# Shaping a nanobody against a cyclophilin-like domain

The starting design is a 123-residue nanobody that rests its three binding loops, CDR1 to CDR3, on strands and loops of a cyclophilin-like domain-containing protein. All structures and outcomes here come from computation, not experiment.

Target: MRIRLTIDGHKADGTLNDSPAGRDLAGLLPLTLALEDFHGTERIGYPPRKLTTDGAPQPSAAKARDLAYYAPWGNLAVFYQDGPAPSADLLILGHLDAPVEQLARAERITVEPAS

Starting nanobody: EVQLVESGGGLVQPGGSLRLSCAASGFTLSSNWMSWVRQAPGKGLEWIGVISKLGRTHYNPSLKSLVTISRDNSKNTLYLQMNSLRAEDTATYYCARVDSSSRSPYDLEYDIWGQGTTVTVSS

A model of the two together, with the target as the first chain:
């Protein structure tokens, strides 16, 4: 599924994968999140509810520009550097086609279907 | 000089409550992710929970119903409220600053530790 991002007023593209959690997030769009930085790796925001973890695919390592969901905390993570090793608790949901420098400083994002 | 000083430990009866304090100096508490960690006698370190720069808290699932982390930015002080204490909660309790080089919020590393404050739960 193609998505449109507005990152502090600037537009970018991305995709959500077809995982159950990715489709669950798609059902919440449009979604605006305030983001909090974690130590040069990711920015973290909280959707209005937890996403499903049912039927999650095999874990994969988070990479720069990945959108992920950390189930135990219920947060979305926007990676601007490569993240942790694969974990069943960290679900990769998609990929963001924005420069990592823009993602690193993003204070607010809006995510919506690209139509 | 950067320093963390825990206080408020002591002897408490089973079922009791206690609030620990962690005073920070030499840096701004709210500019850092901060954790509480404990060590029971003869045991390894056990993570209690973390507070983000913006005040979001996350806890060890086995302790979530028993503990609350809070912060008073005007006093540059971190708190740990503990309730319904049991003998197994006897430990030295530390506050720690999350290292700025940590690469994962899900596996935290620490660069500054307090000296710890001891809590003894005994009848």
């Amino acid at each position: 599924m193609r998505i449109r991002l507005t990152i502090d007023g600037h537009k970018a593209d991305g995709t959500l994968n077809d995982s159950p959690a990715g489709r669950d997030l798609a059902g919440l769009l449009p979604l605006t999140l305030a983001l909090e930085d974690f130590h040069g790796t990711e920015r973290i925001g909280y959707p209005p509810r937890k996403l499903t973890t049912d039927g999650a695919p095999q874990p994969s390592a988070a990479k720069a520009r990945d959108l992920a969901y950390y189930a135990p905390w219920g947060n979305l993570a926007v990676f601007y550097q490569d993240g942790p090793a694969p974990s069943a608790d960290l679900l990769i949901l998609g990929h963001l086609d924005a420069p990592v420098e823009q993602l690193a400083r993003a204070e607010r994002i809006t995510v919506e279907p690209a139509s | 000089e950067v320093q963390l000083v825990e206080s408020g430990g002591g002897l408490v009866q089973p079922g009791g409550s206690l609030r620990l304090s962690c005073a920070a100096s030499g840096f701004t508490l709210s500019s850092n992710w901060m954790s509480w960690v404990r060590q029971a006698p003869g045991k390894g370190l056990e993570w209690i929970g973390v507070i983000s720069k913006l005040g979001r808290t996350h806890y060890n699932p086995s302790l979530k119903s028993l503990v609350t982390i809070s912060r008073d930015n005007s006093k540059n002080t971190l708190y740990l409220q503990m309730n319904s204490l049991r003998a197994e909660d006897t430990a030295t309790y530390y506050c720690a600053r999350v290292d700025s080089s940590s690469r994962s919020p899900y596996d935290l590393e620490y660069d500054i530790w307090g000296q710890g404050t001891t809590v003894t739960v005994s009848s």

Numbering is sequential along each chain, not by an antibody scheme. CDR1's Trp33 lies against target Phe38, His39, Ile44 and Trp73, while CDR2 meets target Glu36, Tyr46 and Trp73. In CDR3, Tyr106 touches target Tyr70 and Trp73 and hydrogen-bonds to target Glu42 and Asn75. Each variant is built on the best design so far, the incumbent, and compared with it.

## CDR2 and the target's aromatic patch

Problem 1. What do p.Ser52Gly, p.His58Phe and p.Tyr106Lys do together?

Solution. Computed binding goes down sharply, and no reliable pose emerges. The old side chains hydrogen-bond to target Glu36, Tyr46, Glu42 and Asn75. Glycine and phenylalanine lack side-chain hydrogen-bonding groups, and lysine lacks a ring, so several losses probably add up.

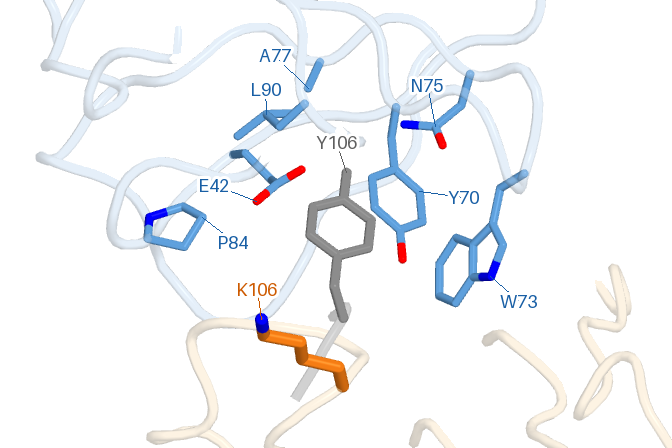
Mutation p.Tyr106Lys laid onto the earlier pose, with the old side chain gray, the new orange, and target residues including Glu42, Tyr70 and Trp73 blue. The close-ups each come from a single predicted structure, whose polar contacts are dashed; a bond that most other predictions lack is treated as absent in the text.

Problem 2. How does p.Arg56Gly with p.Tyr106Arg fare?

Solution. The pair is predicted to be damaging, and its placement is uncertain. Glycine removes the side chain lying on target Tyr46, while arginine brings charge to an aromatic patch that may prefer a neutral ring.

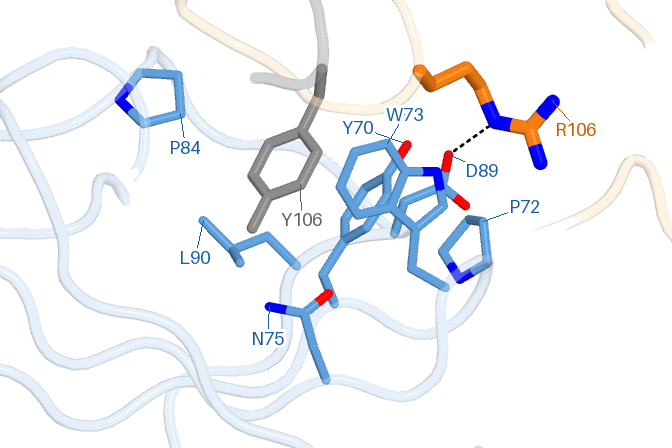
Mutation p.Tyr106Arg near target Tyr70, Trp73 and Asp89.

Problem 3. What if p.Tyr106Arg comes with p.Arg56Ser and p.His58Phe?

Solution. This variant is far inferior by the score, with no dependable pose. Besides replacing the tyrosine ring, it alters both residues that grip target Tyr46, plausibly loosening CDR2 and CDR3 at once.

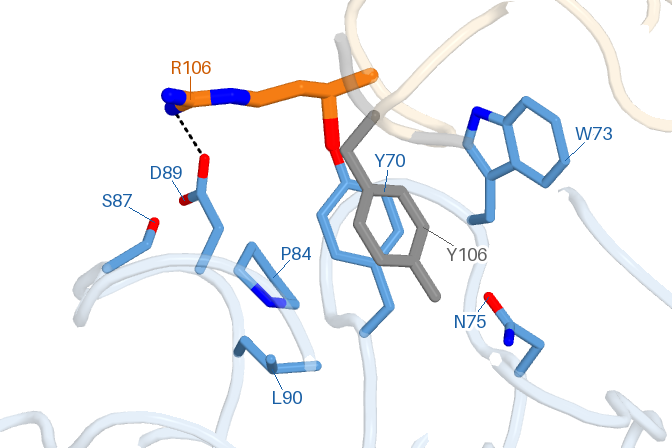
Mutation p.Tyr106Arg with target Tyr70, Trp73 and Ser87.

## CDR3 and its neighbours

Problem 4. What follows from p.Ser100Asn, p.Ser102Gly and p.Pro105Tyr?

Solution. The predicted effect is positive, and all three enter the incumbent. Pro105 touches target Phe38, Glu42 and Trp73; in a shifted pose, Tyr105 reaches target His39, Glu42, Tyr70, Pro84 and Leu90. Asn100 only grazes the target, and binder positions 98 and 102 give up their packing on target Phe38. The broad tyrosine ring may outweigh those losses, though its effect is not isolated.

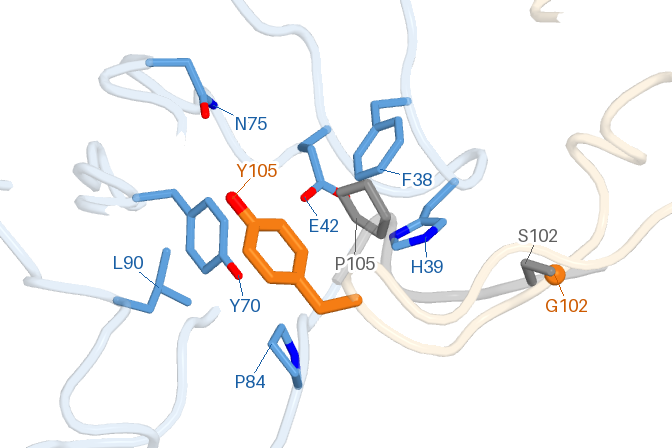
Mutations p.Pro105Tyr and p.Ser102Gly among target Phe38, His39, Tyr70 and Pro84.

Problem 5. How do p.His58Tyr, p.Tyr105Val and p.Tyr106Arg compare?

Solution. The variant is predicted to bind far more weakly and cannot be placed reliably. It removes both adjacent rings that rest on target Tyr70, a surface that short valine and charged arginine probably cover poorly.

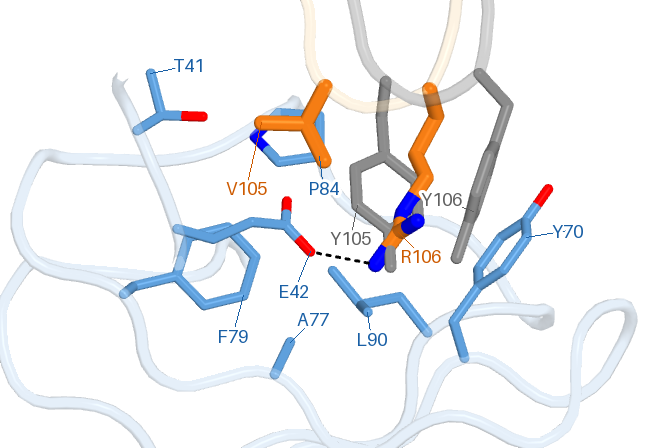
Mutations p.Tyr105Val and p.Tyr106Arg near target Glu42, Tyr70 and Phe79.

Problem 6. What is the effect of p.His58Ile with p.Tyr106Phe?

Solution. Computed binding goes down. Ile58 still touches target Tyr46 and Trp73 but loses histidine's hydrogen bond to Tyr46. Phe106, lacking a hydroxyl, loses the bond to target Asn75 and trades target Phe38 and Trp73 for Pro84 and Ser87. The new packing apparently does not repay the lost bonds.

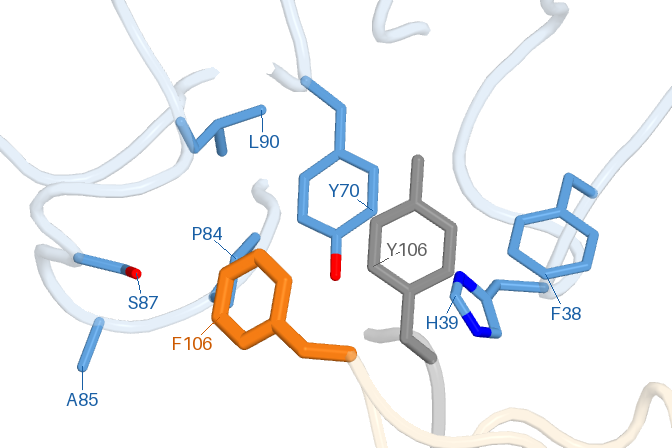
Mutation p.Tyr106Phe beside target Tyr70, Pro84 and Ser87.

Problem 7. What happens with p.Val50Tyr, p.Ser52Asn and p.Tyr106Arg?

Solution. The predicted effect is strongly negative. With no trustworthy pose, explanations are tentative: Tyr50 may crowd target Trp73, Asn52 may disturb the bond to target Glu36, and Arg106 again replaces an aromatic contact.

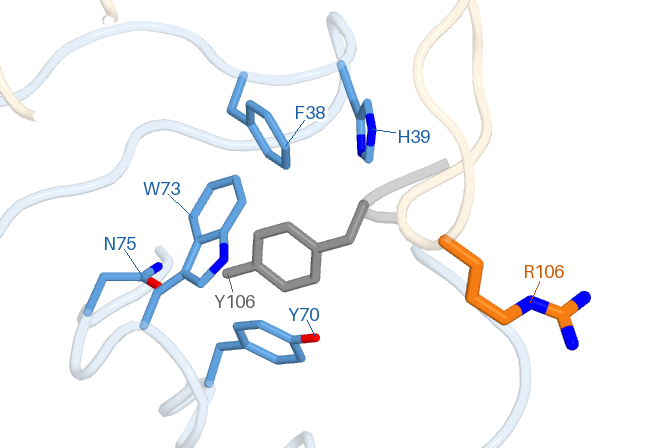
Mutation p.Tyr106Arg laid onto the earlier pose, near target Phe38, Tyr70 and Trp73.

## From target Glu36 to Pro84

Problem 8. How does the design respond to p.Ser52Leu, p.His58Ile and p.Ser104Gln?

Solution. The set is predicted to be advantageous and is carried forward. Leu52 exchanges serine's hydrogen bond to target Glu36 for packing against Glu36 and Tyr46, while binder Trp33 now bonds to that glutamate. Ile58 retains only target Trp73, and Gln104 preserves a backbone bond to target His39. Since Ile58 also occurs in the inferior variant 6, it may depend on leucine covering target Tyr46.

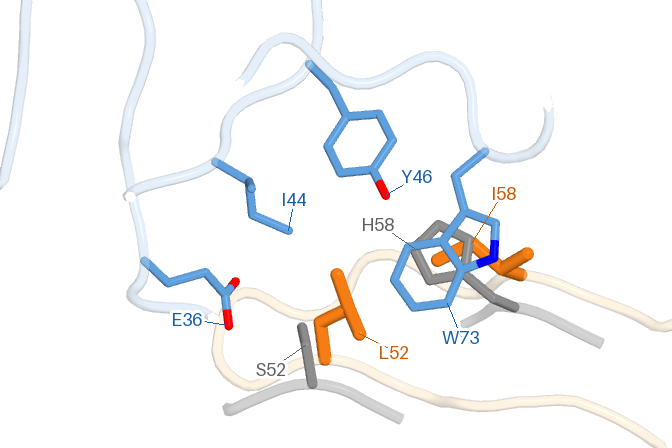
Mutations p.Ser52Leu and p.His58Ile with target Glu36, Tyr46 and Trp73.

Problem 9. What results from p.Tyr106Phe with p.Asp107Gln?

Solution. Computed binding goes up greatly, making this the incumbent. Tyr106, by now modelled against target Ser87, gives way to a phenylalanine that also touches target Tyr70 and Pro84. Binder Arg103 gains packing on target His39 and Thr41 and a bond to the His39 backbone.

Neither residue at 107 makes a lasting target contact, but removing aspartate's charge might free Arg103. Phe106 also appears in variant 6, so the gain may reflect Gln107, the changed surroundings, or both.

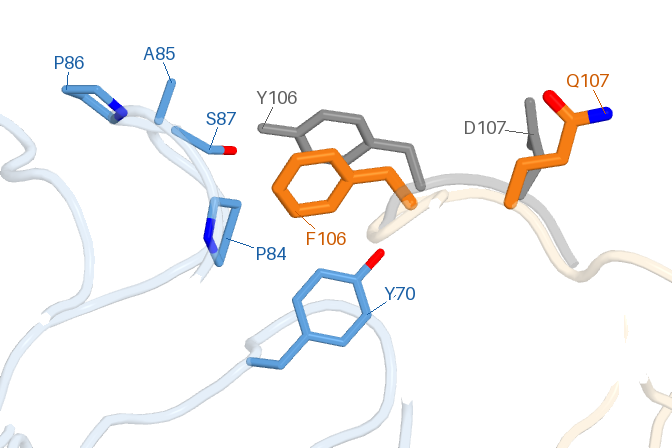
Mutations p.Tyr106Phe and p.Asp107Gln near target Tyr70, Pro84 and Ser87.

## Around target His39

Problem 10. What do p.Asn100Thr, p.Arg103His and p.Tyr105Asn change?

Solution. They are predicted to be severely damaging. Asn100 bonds to the backbone of target Asp37 and His39, and Arg103 to that of His39; their replacements merely brush the histidine. Asn105 makes a backbone bond there but loses tyrosine's packing across target His39, Thr41, Gly83 and Pro84, probably for lack of reach.

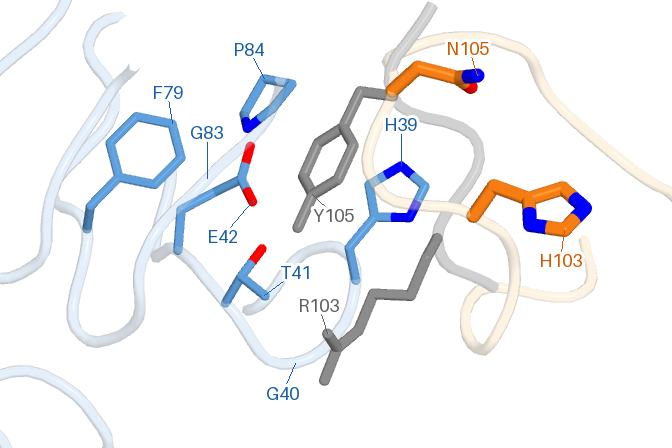
Mutations p.Tyr105Asn and p.Arg103His with target His39, Thr41 and Pro84.

Problem 11. How does p.Asn100Val with p.Tyr105Gly perform?

Solution. By the score, it is much inferior. Val100 has no amide to bond to target Asp37. Gly105 offers target His39 a backbone bond, but tyrosine's packing and its bond to target Thr41 disappear. Backbone contact seems a poor substitute for the ring.

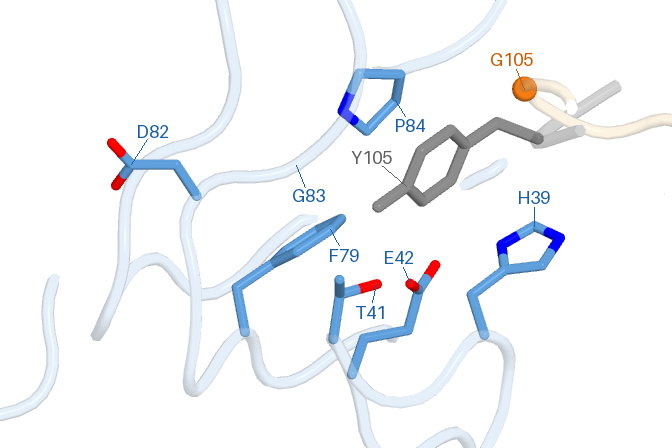
Mutation p.Tyr105Gly beside target His39, Thr41 and Gly83.

Problem 12. What comes of p.Leu54Gly, p.Ile58His and p.Tyr105Arg?

Solution. Much weaker binding is predicted, with the pose unresolved. Glycine removes the leucine covering target Ala34 and Glu36, and flexible arginine may not fill tyrosine's place. His58 is present in earlier incumbents, though never beside Leu52.

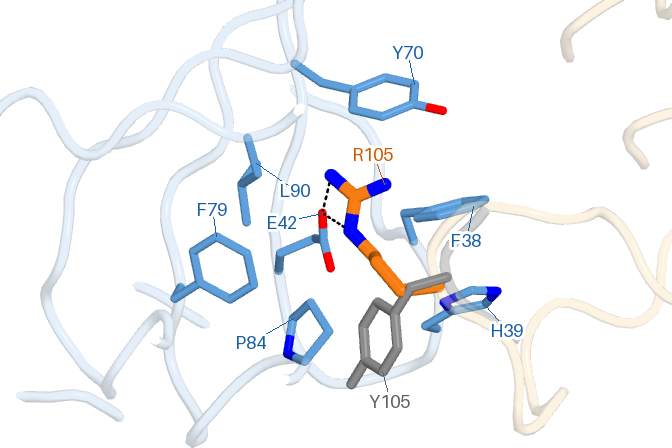
Mutation p.Tyr105Arg near target His39, Glu42 and Phe79.

Problem 13. Where do p.Leu52Asn, p.Leu54Asn and p.Asn100Thr lead?

Solution. Computed binding falls steeply, and no convincing pose is found. The leucines cover target Tyr46, Ala34 and Glu36, where polar amides are probably costlier to bury. Threonine may also forfeit the bond to target Asp37.

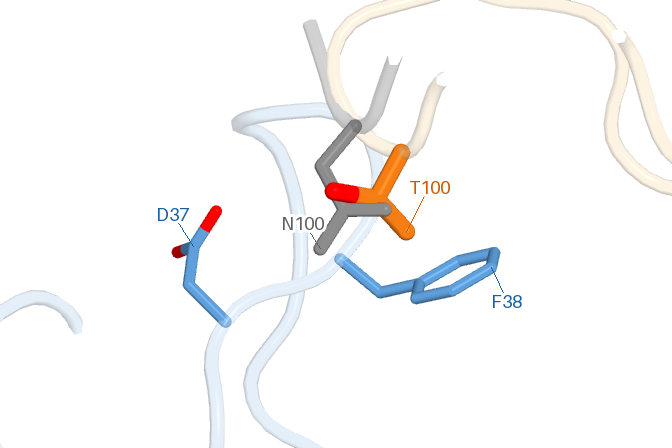
Mutation p.Asn100Thr with target Asp37 and Phe38.

## Across the face from target Tyr46 to Thr41

Problem 14. How do p.Leu52His, p.Arg103His and p.Phe106Ala fare?

Solution. The predicted effect is large and negative. His52 gains a hydrogen bond to target Tyr46 and contact with target Trp73. However, His103 has no stable partner, and Ala106 keeps only target Tyr70. The CDR3 losses seem to outweigh any CDR2 gain.

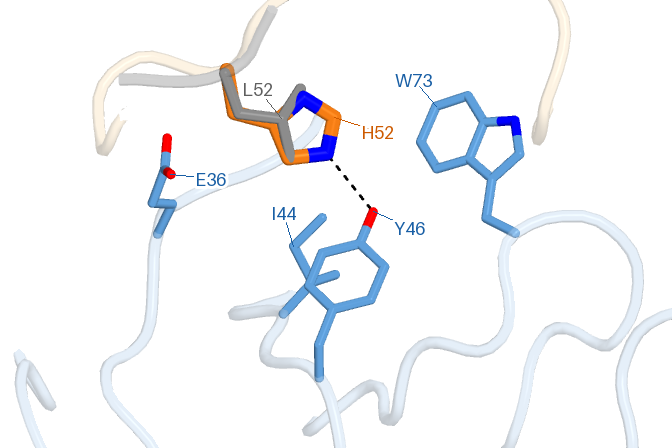
Mutation p.Leu52His among target Glu36, Tyr46 and Trp73.

Problem 15. What follows from p.Lys53Tyr, p.Arg56Val and p.Asn100Arg?

Solution. The variant is predicted to bind much more weakly. All three positions keep their contacts, and Tyr53 adds packing on target Glu36. Yet the binder's unchanged Arg103 releases target His39 and Thr41, suggesting an indirect cost, perhaps repulsion from Arg100.

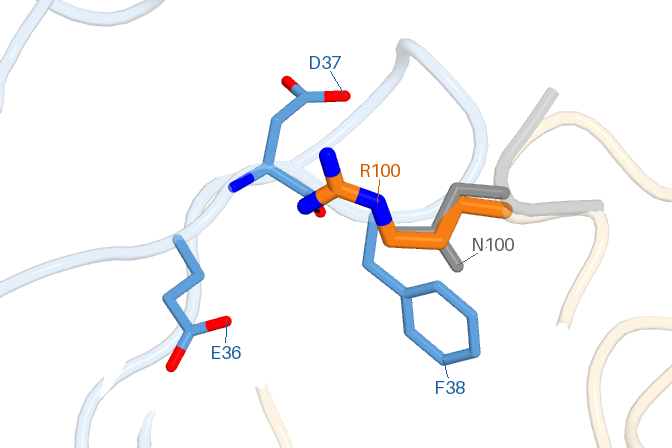
Mutation p.Asn100Arg beside target Glu36, Asp37 and Phe38.

Problem 16. What does p.Leu52Phe with p.Ile58Val do?

Solution. It is far inferior by the score. Phe52 touches target Tyr46 and Trp73, and Val58 stays on Trp73, but binder Val50 loses that contact. Binder Asn100 and Arg103 also lose their bonds to target His39. Redistributing bulk in CDR2 may change how CDR3 sits.

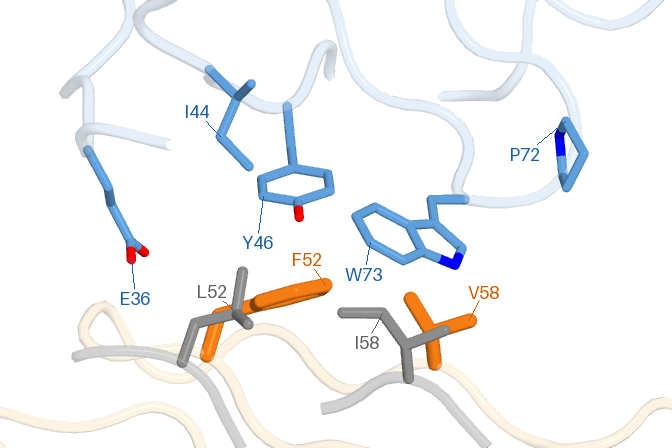
Mutations p.Leu52Phe and p.Ile58Val near target Ile44, Tyr46 and Trp73.

Problem 17. How do p.Arg56Glu, p.Tyr105Ser and p.Phe106Tyr compare?

Solution. Computed binding drops greatly. Glu56 still touches target Tyr46, and Tyr106 bonds to target Glu42 while leaving Pro84 and Ser87. Ser105 offers only a backbone bond to target His39, and binder Asn100 and Arg103 lose theirs to that residue. New polar contacts apparently cannot compensate.

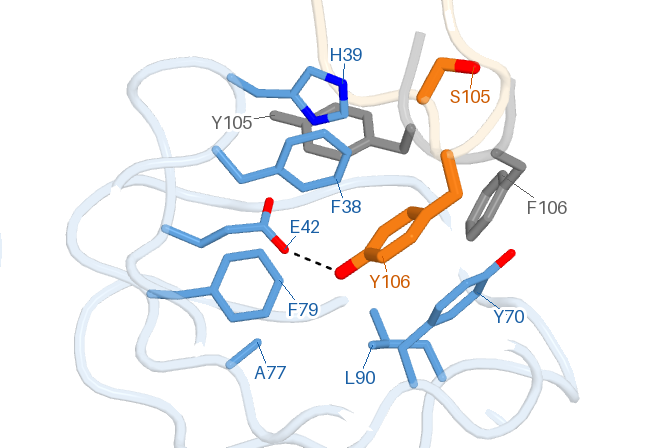
Mutations p.Phe106Tyr and p.Tyr105Ser with target His39, Glu42 and Tyr70.

Problem 18. What happens with p.Trp33Asn, p.Tyr105Pro and p.Phe106Arg?

Solution. The combination is predicted to be highly damaging and yields no credible pose. It removes the tryptophan spanning target Glu36, Phe38, Ile44 and Trp73, along with both aromatic rings on target Pro84, probably stripping away the interface's core.

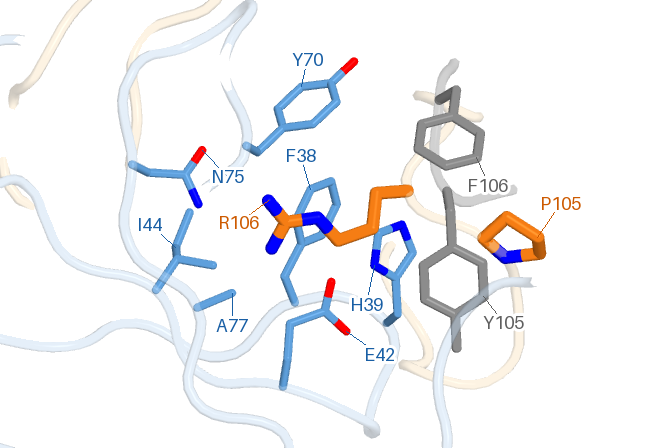
Mutations p.Tyr105Pro and p.Phe106Arg laid onto the earlier pose, near target Phe38, Glu42 and Tyr70.

Problem 19. What is the effect of p.Lys53Leu with p.Arg56Lys?

Solution. Predicted binding is far weaker. Leu53 keeps the backbone bond to target Glu36 and adds packing, while Lys56 stays on target Tyr46, so local contacts do not explain the result. As in variant 15, binder Arg103 releases target His39 and Thr41, here without Arg100, so changes at 53 and 56 may suffice.

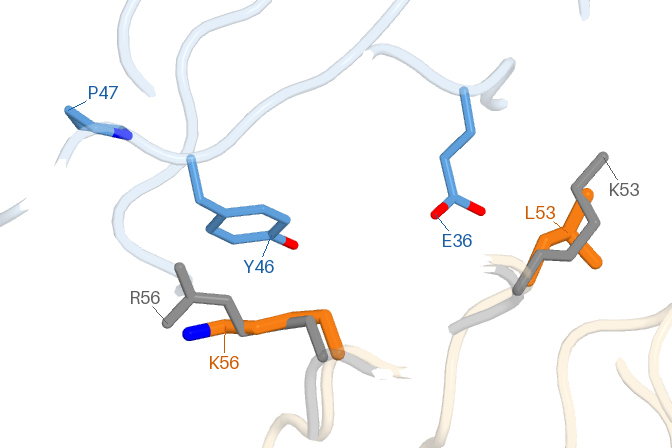
Mutations p.Lys53Leu and p.Arg56Lys beside target Glu36, Tyr46 and Pro47.

## The whole interface

The best design is variant 9, far superior to the start by the score and with a confidently predicted interface. It carries p.Ser52Leu, p.His58Ile, p.Ser100Asn, p.Ser102Gly, p.Ser104Gln, p.Pro105Tyr, p.Tyr106Phe and p.Asp107Gln.

Final nanobody: EVQLVESGGGLVQPGGSLRLSCAASGFTLSSNWMSWVRQAPGKGLEWIGVILKLGRTIYNPSLKSLVTISRDNSKNTLYLQMNSLRAEDTATYYCARVDNSGRQYFQLEYDIWGQGTTVTVSS

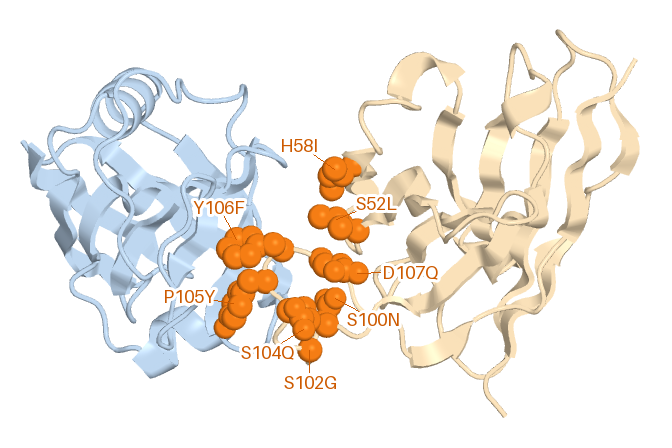
The final complex, with the target pale blue, the binder pale orange and side chains differing from the start as orange spheres.

The predictions favor an aromatic core: Trp33 on target Phe38, Ile44 and Trp73, Tyr105 bridging target His39 and Pro84, and Phe106 on target Tyr70, followed by neutral Gln107. They favor hydrogen-bond donors, Asn100 and Arg103, along the target backbone at Asp37 and His39. In CDR2 they favor aliphatic Leu52, Leu54 and Ile58 over target Tyr46, Glu36 and Trp73, with Lys53 and Arg56 retained.

They disfavor positive charge at 106, removing the ring at 105, replacing Leu54 with small or polar residues, and even conservative changes that detach Arg103 from target His39. Because every variant combines mutations, these preferences describe combinations more securely than single residues.